Q: The target is a DUF3293 domain-containing protein from Actinomycetes: MAHEHSDFQWTASSTLAQCTQGDYPWQHYLQTAVEFEGDRQAGTVWPVDCGEIGCEQPPLGPLHIITTVQPDSNPTSAENLARMAVLDHELQTAGIASITAIGVSFDGTHREESRAVFGLDDGQARALGLRFGQVAIFGWRGPRWSLLACATDRQEHRRWRWESLTTQ

The starting binder is a nanobody, numbered sequentially along its chain: QVQLVESGGGLVQAGGSLRLSCTASGRTDSIRRMAWFRQAPGKEREFLATVSVRSGFSYYMDSVKGRFTISRDKGKNTVYLQMDSLKPEDTAVYYCTARGSTRDGEKYWGQGTQVTVSS

Predicted structure:
């Protein structure tokens, strides 16, 4: 049985906006690397202010990182896994390309399955994140890694470092 | 599974140096990253630094950047934490961790090694 968006409760936009007003969860998002696995471009992007030599072109993108895990919920619950299937179906139906991406805290203690979504501008991506109950999403374009609130105008931009898994 | 054994802890005077080692054994071919944490008495566990086992890519928390260096032996399942310019506030139990592929997500912890920095 295919699940539809209306089969789930989604975090309300007023709650999402409230979550952008302080350090939590915003500071947690700022300390999240994103891992990509696959045949073409396996590796990890580290959104760190290295400001130095070698601001590279991204090996992927432009793209946005969007999950369906609701704030303060168990990322591996059956309900959150089913929510991801709804996002996958909507992207497929709209002809929007996506690949799996995994958000991982810098300390390695938390991980969340997400999707790297191609072909959207920031406004479209934020609207999609809002539809799926997200406090914020990531954007990756050129030298810039962005943390974009979905329900407010809060955003933050960083440089990044790419760690390729496919060498050697 | 994977077992981690730390070594190299001990007593050192402020301003001194220590080198911690962590060796992984067991099913180690899936390990992608290793990391160091520490826990001082009465404090929460603190992440310090991480390194990719294959590529050597590393990341440091600001609290230790410039003083501590994480590294690994190519071809061995051993990582090091070189700790220079040690301060009394670096006194803690130091823990090694290892993590495999993100999809499988397994994380392993060592038993810890005590580092004591005297004034």
């Amino acid at each position: 049985m295919a699940h539809e968006h209306s089969d789930f409760q989604w975090t309300a936009s007023s709650t999402l906006a409230q979550c952008t007003q302080g350090d939590y969860p915003w500071q947690h998002y700022l300390q999240t690397a994103v891992e990509f696995e696959g045949d073409r471009q396996a590796g990890t992007v580290w959104p760190v202010d290295c400001g130095e030599i070698g601001c590279e072109q991204p090996p992927l993108g432009p793209l946005h990182i969007i999950t369906t895990v609701q704030p303060d919920s168990n990322p591996t619950s059956a309900e959150n896994l089913a929510r991801m299937a709804v996002l996958d179906h909507e992207l497929q139906t709209a002809g929007i390309a996506s690949i799996t991406a995994i958000g991982v805290s810098f300390d390695g203690t938390h991980r969340e399955e997400s999707r790297a979504v191609f072909g959207l501008d920031d406004g479209q991506a934020r609207a999609l994140g809002l539809r799926f109950g997200q406090v914020a999403i990531f954007g990756w374009r050129g030298p810039r890694w962005s943390l974009l609130a979905c329900a407010t105008d809060r955003q933050e931009h960083r440089r990044w470092r790419w760690e390729s898994l496919t060498t050697q | 599974q994977v077992q981690l054994v730390e070594s190299g802890g001990g007593l050192v005077q402020a301003g001194g140096s220590l080198r911690l080692s962590c060796t992984a054994s067991g099913r180690t071919d899936s390990i992608r990253r290793m990391a160091w944490f520490r826990q001082a008495p009465g404090k929460e566990r603190e992440f310090l630094a991480t390194v990719s086992v294959r590529s050597g890519f590393s990341y440091y928390m600001d609290s230790v950047k410039g003083r501590f260096t994480i590294s690994r032996d190519k071809g061995k399942n051993t990582v090091y934490l070189q700790m220079d310019s040690l301060k009394p506030e670096d006194t803690a139990v130091y823990y090694c961790t290892a993590r495999g592929s993100t999809r499988d997500g397994e994380k392993y912890w060592g038993q810890g090694t005590q580092v004591t920095v005297s004034s």

A: Every structure and binding outcome discussed here is computed, not measured.

Q: What do S to K at position 52 and R to M at position 103 do to the binder's affinity?

A: They sharply lower predicted affinity. In the parent sequence, S52 hydrogen-bonds to target E163 and R103 forms a salt bridge with target E37. The mutant has no reliable pose, so its contacts cannot explain the loss.

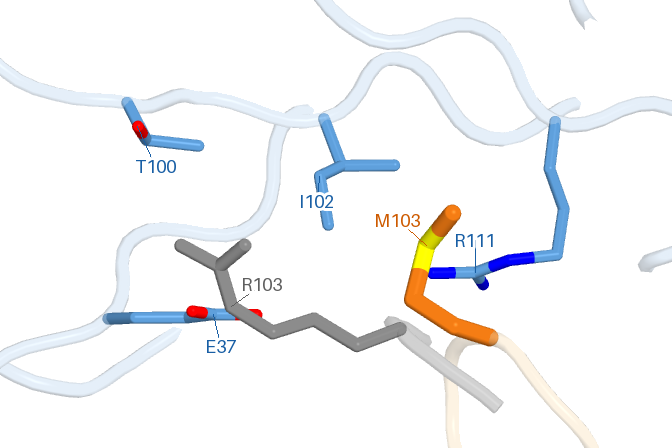
R to M at position 103 near target E37 and R111, with the old side chain gray, the new one orange and target residues blue. In every panel, a dashed line is a polar contact in that particular model; only those that persist from model to model count as bonds in the text.

Q: Would a mutant with S to R at position 52 and S to V at position 58 beat the parent sequence?

A: It is predicted to fall far short, again without a dependable pose. Binder S58 only grazes target R161. Both mutants put a long side chain at position 52, suggesting limited room there.

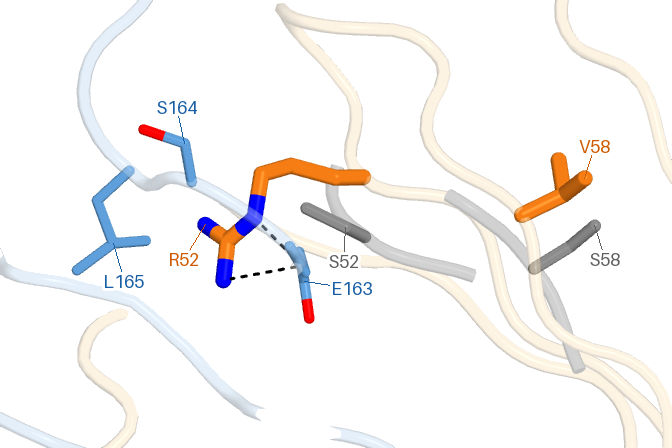
S to R at position 52 and S to V at position 58, with target E163 to L165.

Q: Does R to S at position 103 weaken the interaction?

A: No, predicted binding is essentially unaffected. A hydrogen bond replaces the salt bridge and packing with target E37, so that charge pair seems dispensable. The parent sequence stays.

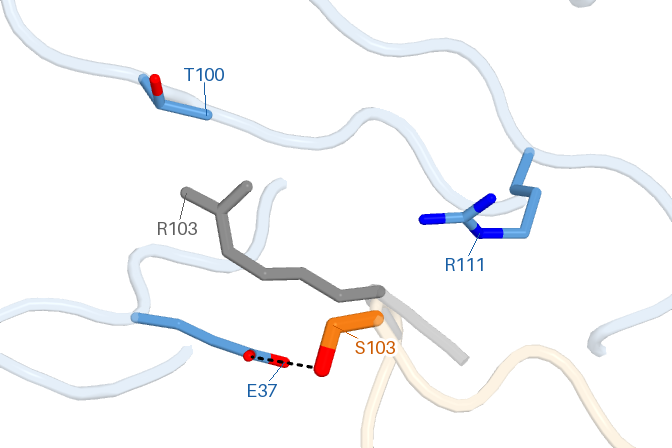
R to S at position 103, with target E37, T100 and R111.

Q: Does K to Q at position 107 push affinity up or down?

A: Up, in the prediction. Glutamine keeps the hydrogen bond to target D107's backbone and adds packing and a backbone bond with target T109. Its amide probably suits this loop's exposed peptide groups. This becomes the parent sequence.

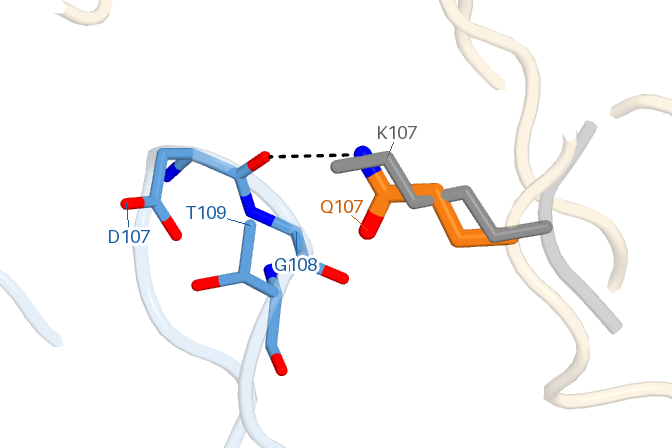
K to Q at position 107, with target D107 to T109.

Q: What do F to Y at position 57 and Q to N at position 107 do?

A: They lower predicted affinity. Tyrosine trades packing against target E163 for V48. The shorter asparagine bonds to the backbone of target G108 instead of D107 and T109, and binder R103 loses its salt bridge. Either substitution could be responsible.

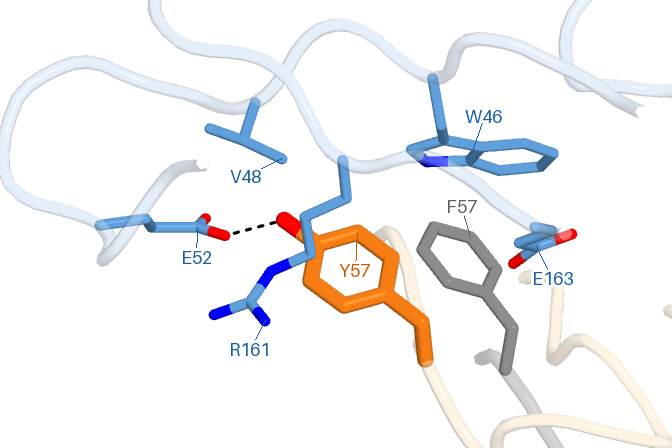
F to Y at position 57, with target W46, V48 and R161.

Q: Would F to S at position 57 outdo the parent sequence?

A: Probably not; modelled binding is weaker. Phenylalanine lies against target W46, R161 and E163, while serine only skims the last two. Binder S52 and S55 also lose their bonds to target E163, suggesting that bulk here supports neighbouring contacts.

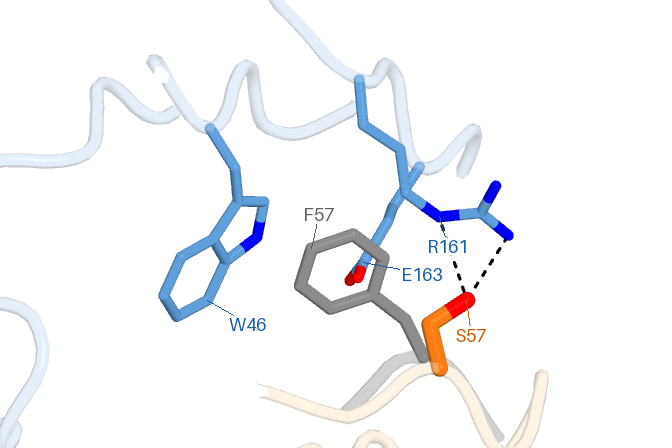
F to S at position 57, with target W46, R161 and E163.

Q: Do R to M at position 33 and F to I at position 57 weaken binding?

A: No, it is predicted to tighten greatly. Methionine gives up salt bridges with target E35 and E163, keeps W46 and adds F106. Isoleucine retains target W46 and R161, and binder T50 gains a hydrogen bond to target F106's backbone. Nonpolar packing seems to suit this aromatic patch, though neither substitution can be credited alone. Both carry forward.

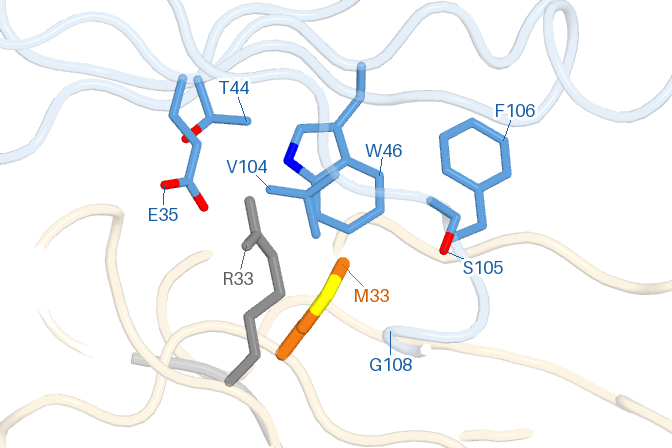
R to M at position 33, with target E35, W46 and F106.

Q: Which way do Y to W at position 59 and Q to I at position 107 move affinity?

A: Far down, as computed. Tryptophan touches target Q31 and F106, as tyrosine does. Isoleucine still rests against target G108 and T109, but its side chain cannot make glutamine's hydrogen bonds, which may explain part of the loss.

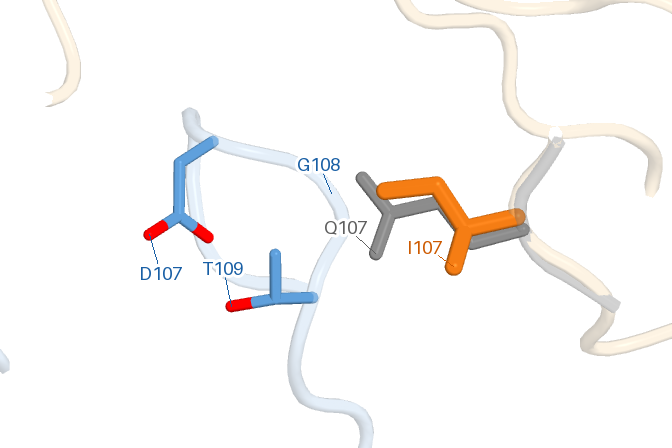
Q to I at position 107, with target D107 to T109.

Q: What is the effect of T to L at position 50 with Y to P at position 59?

A: Predicted affinity falls steeply. Both new residues contact target W46 and F106, but leucine loses the bond to target F106's backbone and proline leaves target Q31. Proline may also strain the binder's strand.

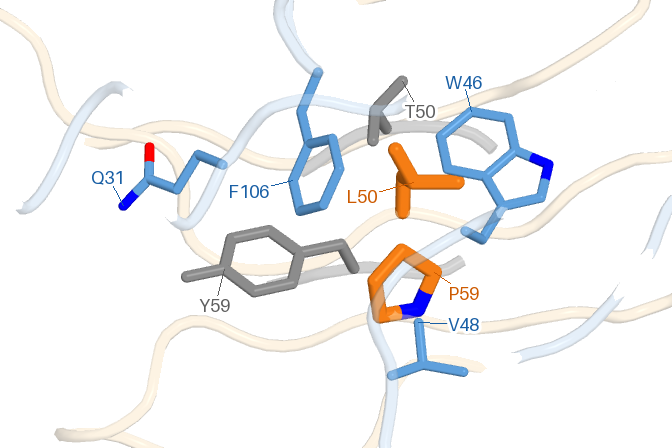
T to L at position 50 and Y to P at position 59, with target W46 and F106.

Q: If built, would R to L at position 32 with T to G at position 102 beat the parent sequence?

A: Most likely, according to the prediction. Position 32 shifts from target L165 to E35 and V104. Glycine sheds threonine's packing but keeps the backbone bonds to target E35 and R111, suggesting the main chain matters most there. Binder Y59 also gains a hydrogen bond to target Q31. The pair joins the parent sequence.

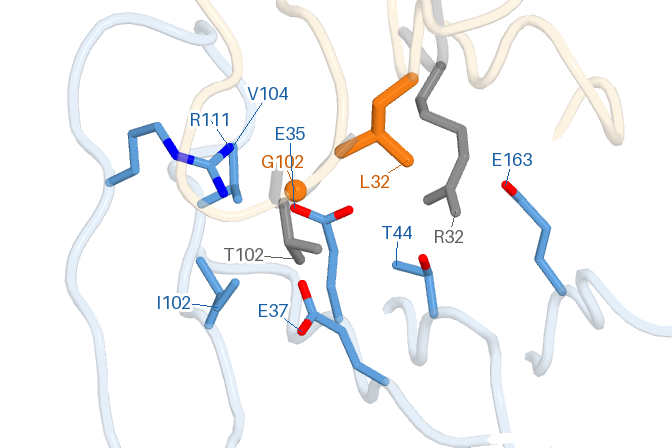
R to L at position 32 and T to G at position 102, with target E35, V104 and R111.

Q: Does S to K at position 55 loosen the interaction?

A: No, modelled binding holds steady. Lysine still bonds to target E163, through its own backbone, and gains a salt bridge with target E56, perhaps offset by repulsion from target R161. It is not kept.

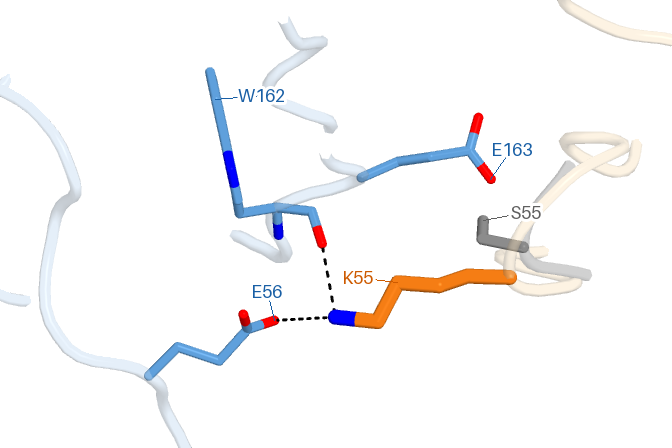
S to K at position 55, with target E56, W162 and E163.

Q: Does R to I at position 54 send affinity up or down?

A: Down, by prediction. Arginine spans target E163 and L165, whereas isoleucine meets only E163, so reach may matter.

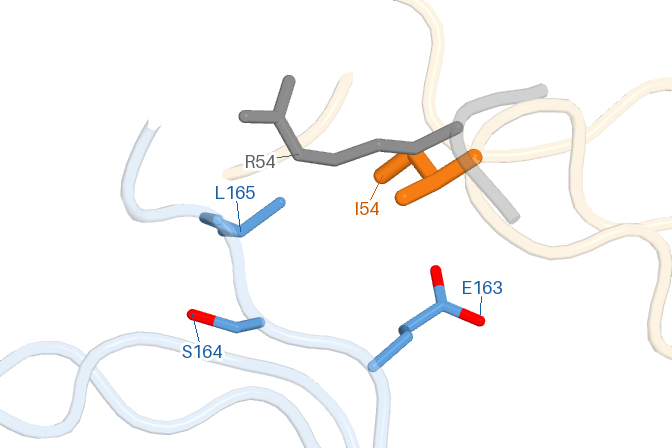
R to I at position 54, with target E163 to L165.

Q: What does V to W at position 53 do together with R to I at position 54?

A: Nothing meaningful to predicted affinity, so neither is kept. Isoleucine again misses target L165. Valine has no stable contact, and tryptophan merely brushes target E163, yet it appears to compensate, perhaps through new packing by binder L32 and M33.

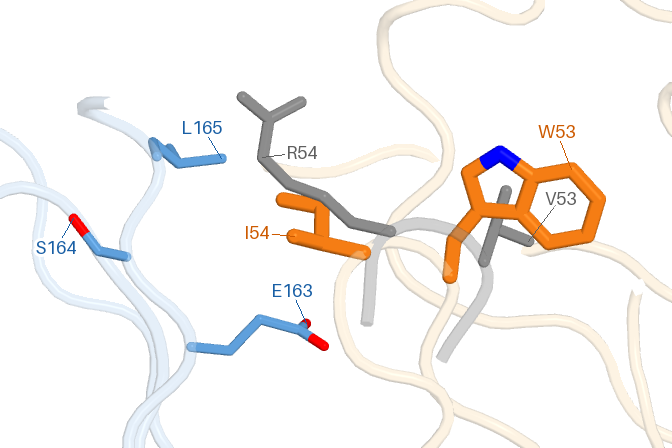
V to W at position 53 and R to I at position 54, with target E163 to L165.

Q: Would Y to R at position 59 with G to P at position 102 bind better than the parent sequence?

A: It is expected to bind far worse. Arginine loses target Q31, though it gains bonds to target P47's backbone and E52. Proline, lacking an amide hydrogen, keeps the backbone bond to target R111 but loses the one to E35. Either loss could matter.

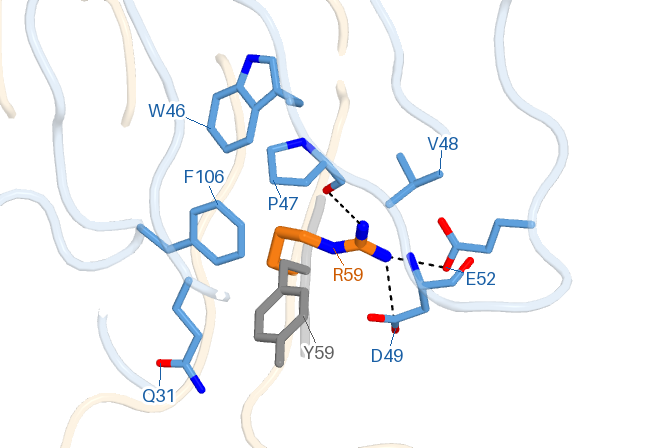
Y to R at position 59, with target Q31, P47, E52 and F106.

Q: Does T to D at position 50 weaken the interaction?

A: Yes, severely in the prediction, and no trustworthy pose emerges. Threonine sits against target F106 and bonds to its backbone. Burying a carboxylate beside that ring is probably costly.

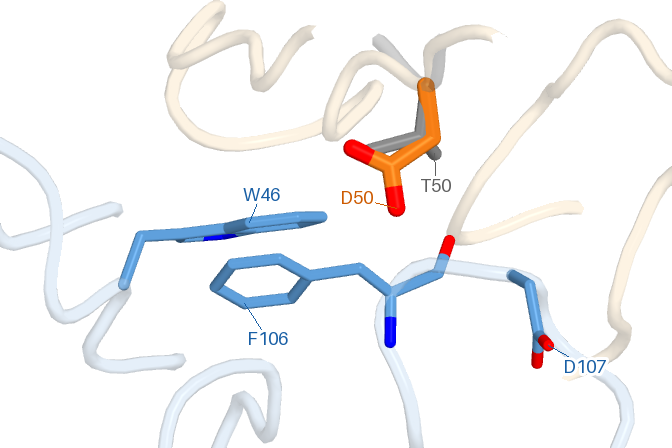
T to D at position 50, overlaid on the parent sequence's pose, with target W46, F106 and D107.

Q: Is affinity higher or lower with S to G at position 55?

A: Neither, the prediction suggests. Glycine loses serine's packing but bonds to target E163 through its backbone. As with lysine, the side chain seems secondary. The parent sequence stays.

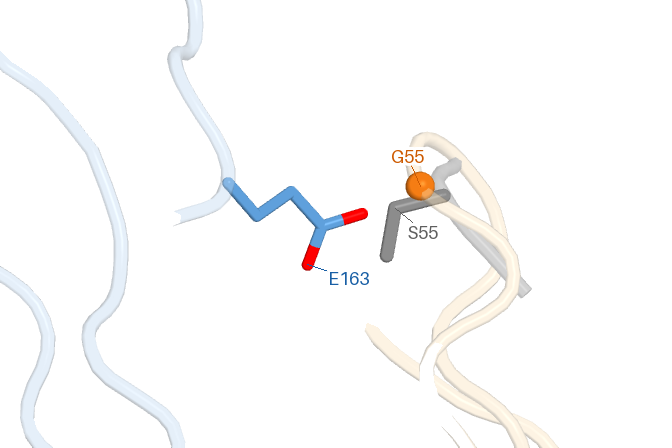
S to G at position 55, with target E163.

Q: What do R to H at position 99 and G to S at position 105 do?

A: They greatly reduce computed affinity. Histidine swaps arginine's bond to target G108's backbone for one to target R111, which serine contacts more fully than glycine does. Binder Q107 also loses its bond to target G108. Those backbone bonds may outweigh relief from charge repulsion.

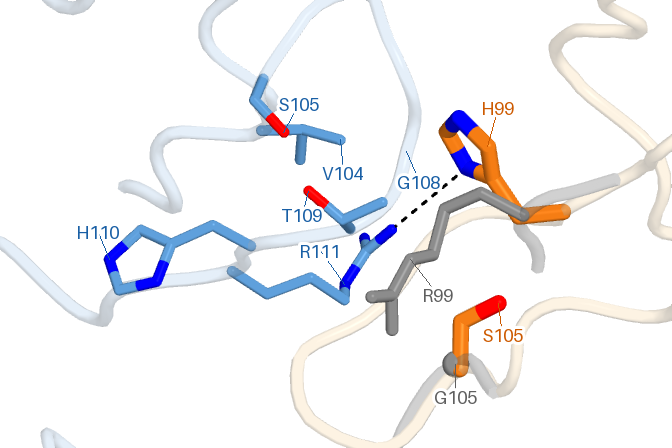
R to H at position 99 and G to S at position 105, with target G108 and R111.

Q: Would M to Y at position 33 with Y to G at position 59 improve on the parent sequence?

A: It is predicted to fall far short, with no credible pose. Methionine fits against target W46, V104 and F106, where tyrosine might be too bulky, while glycine removes the ring meeting target Q31, V48 and F106. Their effects cannot be separated.

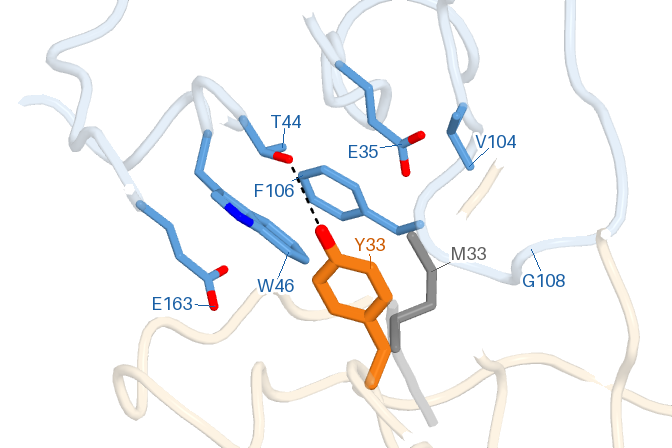
M to Y at position 33, with target W46, V104 and F106.

Q: Which design comes out best overall?

A: The binder carrying L32, M33, I57, G102 and Q107, predicted to bind far better than the start, with a confidently modelled interface: QVQLVESGGGLVQAGGSLRLSCTASGRTDSILMMAWFRQAPGKEREFLATVSVRSGISYYMDSVKGRFTISRDKGKNTVYLQMDSLKPEDTAVYYCTARGSGRDGEQYWGQGTQVTVSS

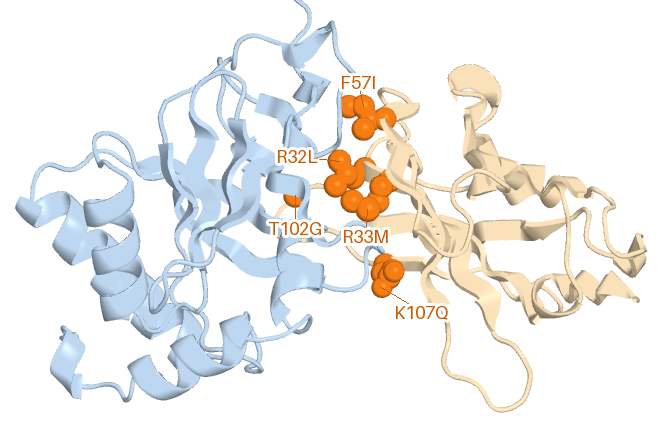
The whole final complex, with the target pale blue, the binder pale orange and substituted side chains as orange spheres.

Q: What does this target want from a binder?

A: The predictions favor nonpolar side chains at binder positions 32, 33 and 57 against target W46, V104 and F106, with binder Y59 and a small, neutral T50 adding packing and hydrogen bonds. They also favor binder R99 and Q107 bonding to the backbone of target D107 and G108, an available backbone amide at binder position 102, and a long side chain at 54. Binder positions 55 and 103 seem tolerant.

They argue against a negative charge at binder position 50 or a tiny residue at 57. Less certainly, since these substitutions come in pairs, they disfavor long basic residues at 52, replacing Y59, and giving up the bonds from positions 99 and 107 to the target's loop.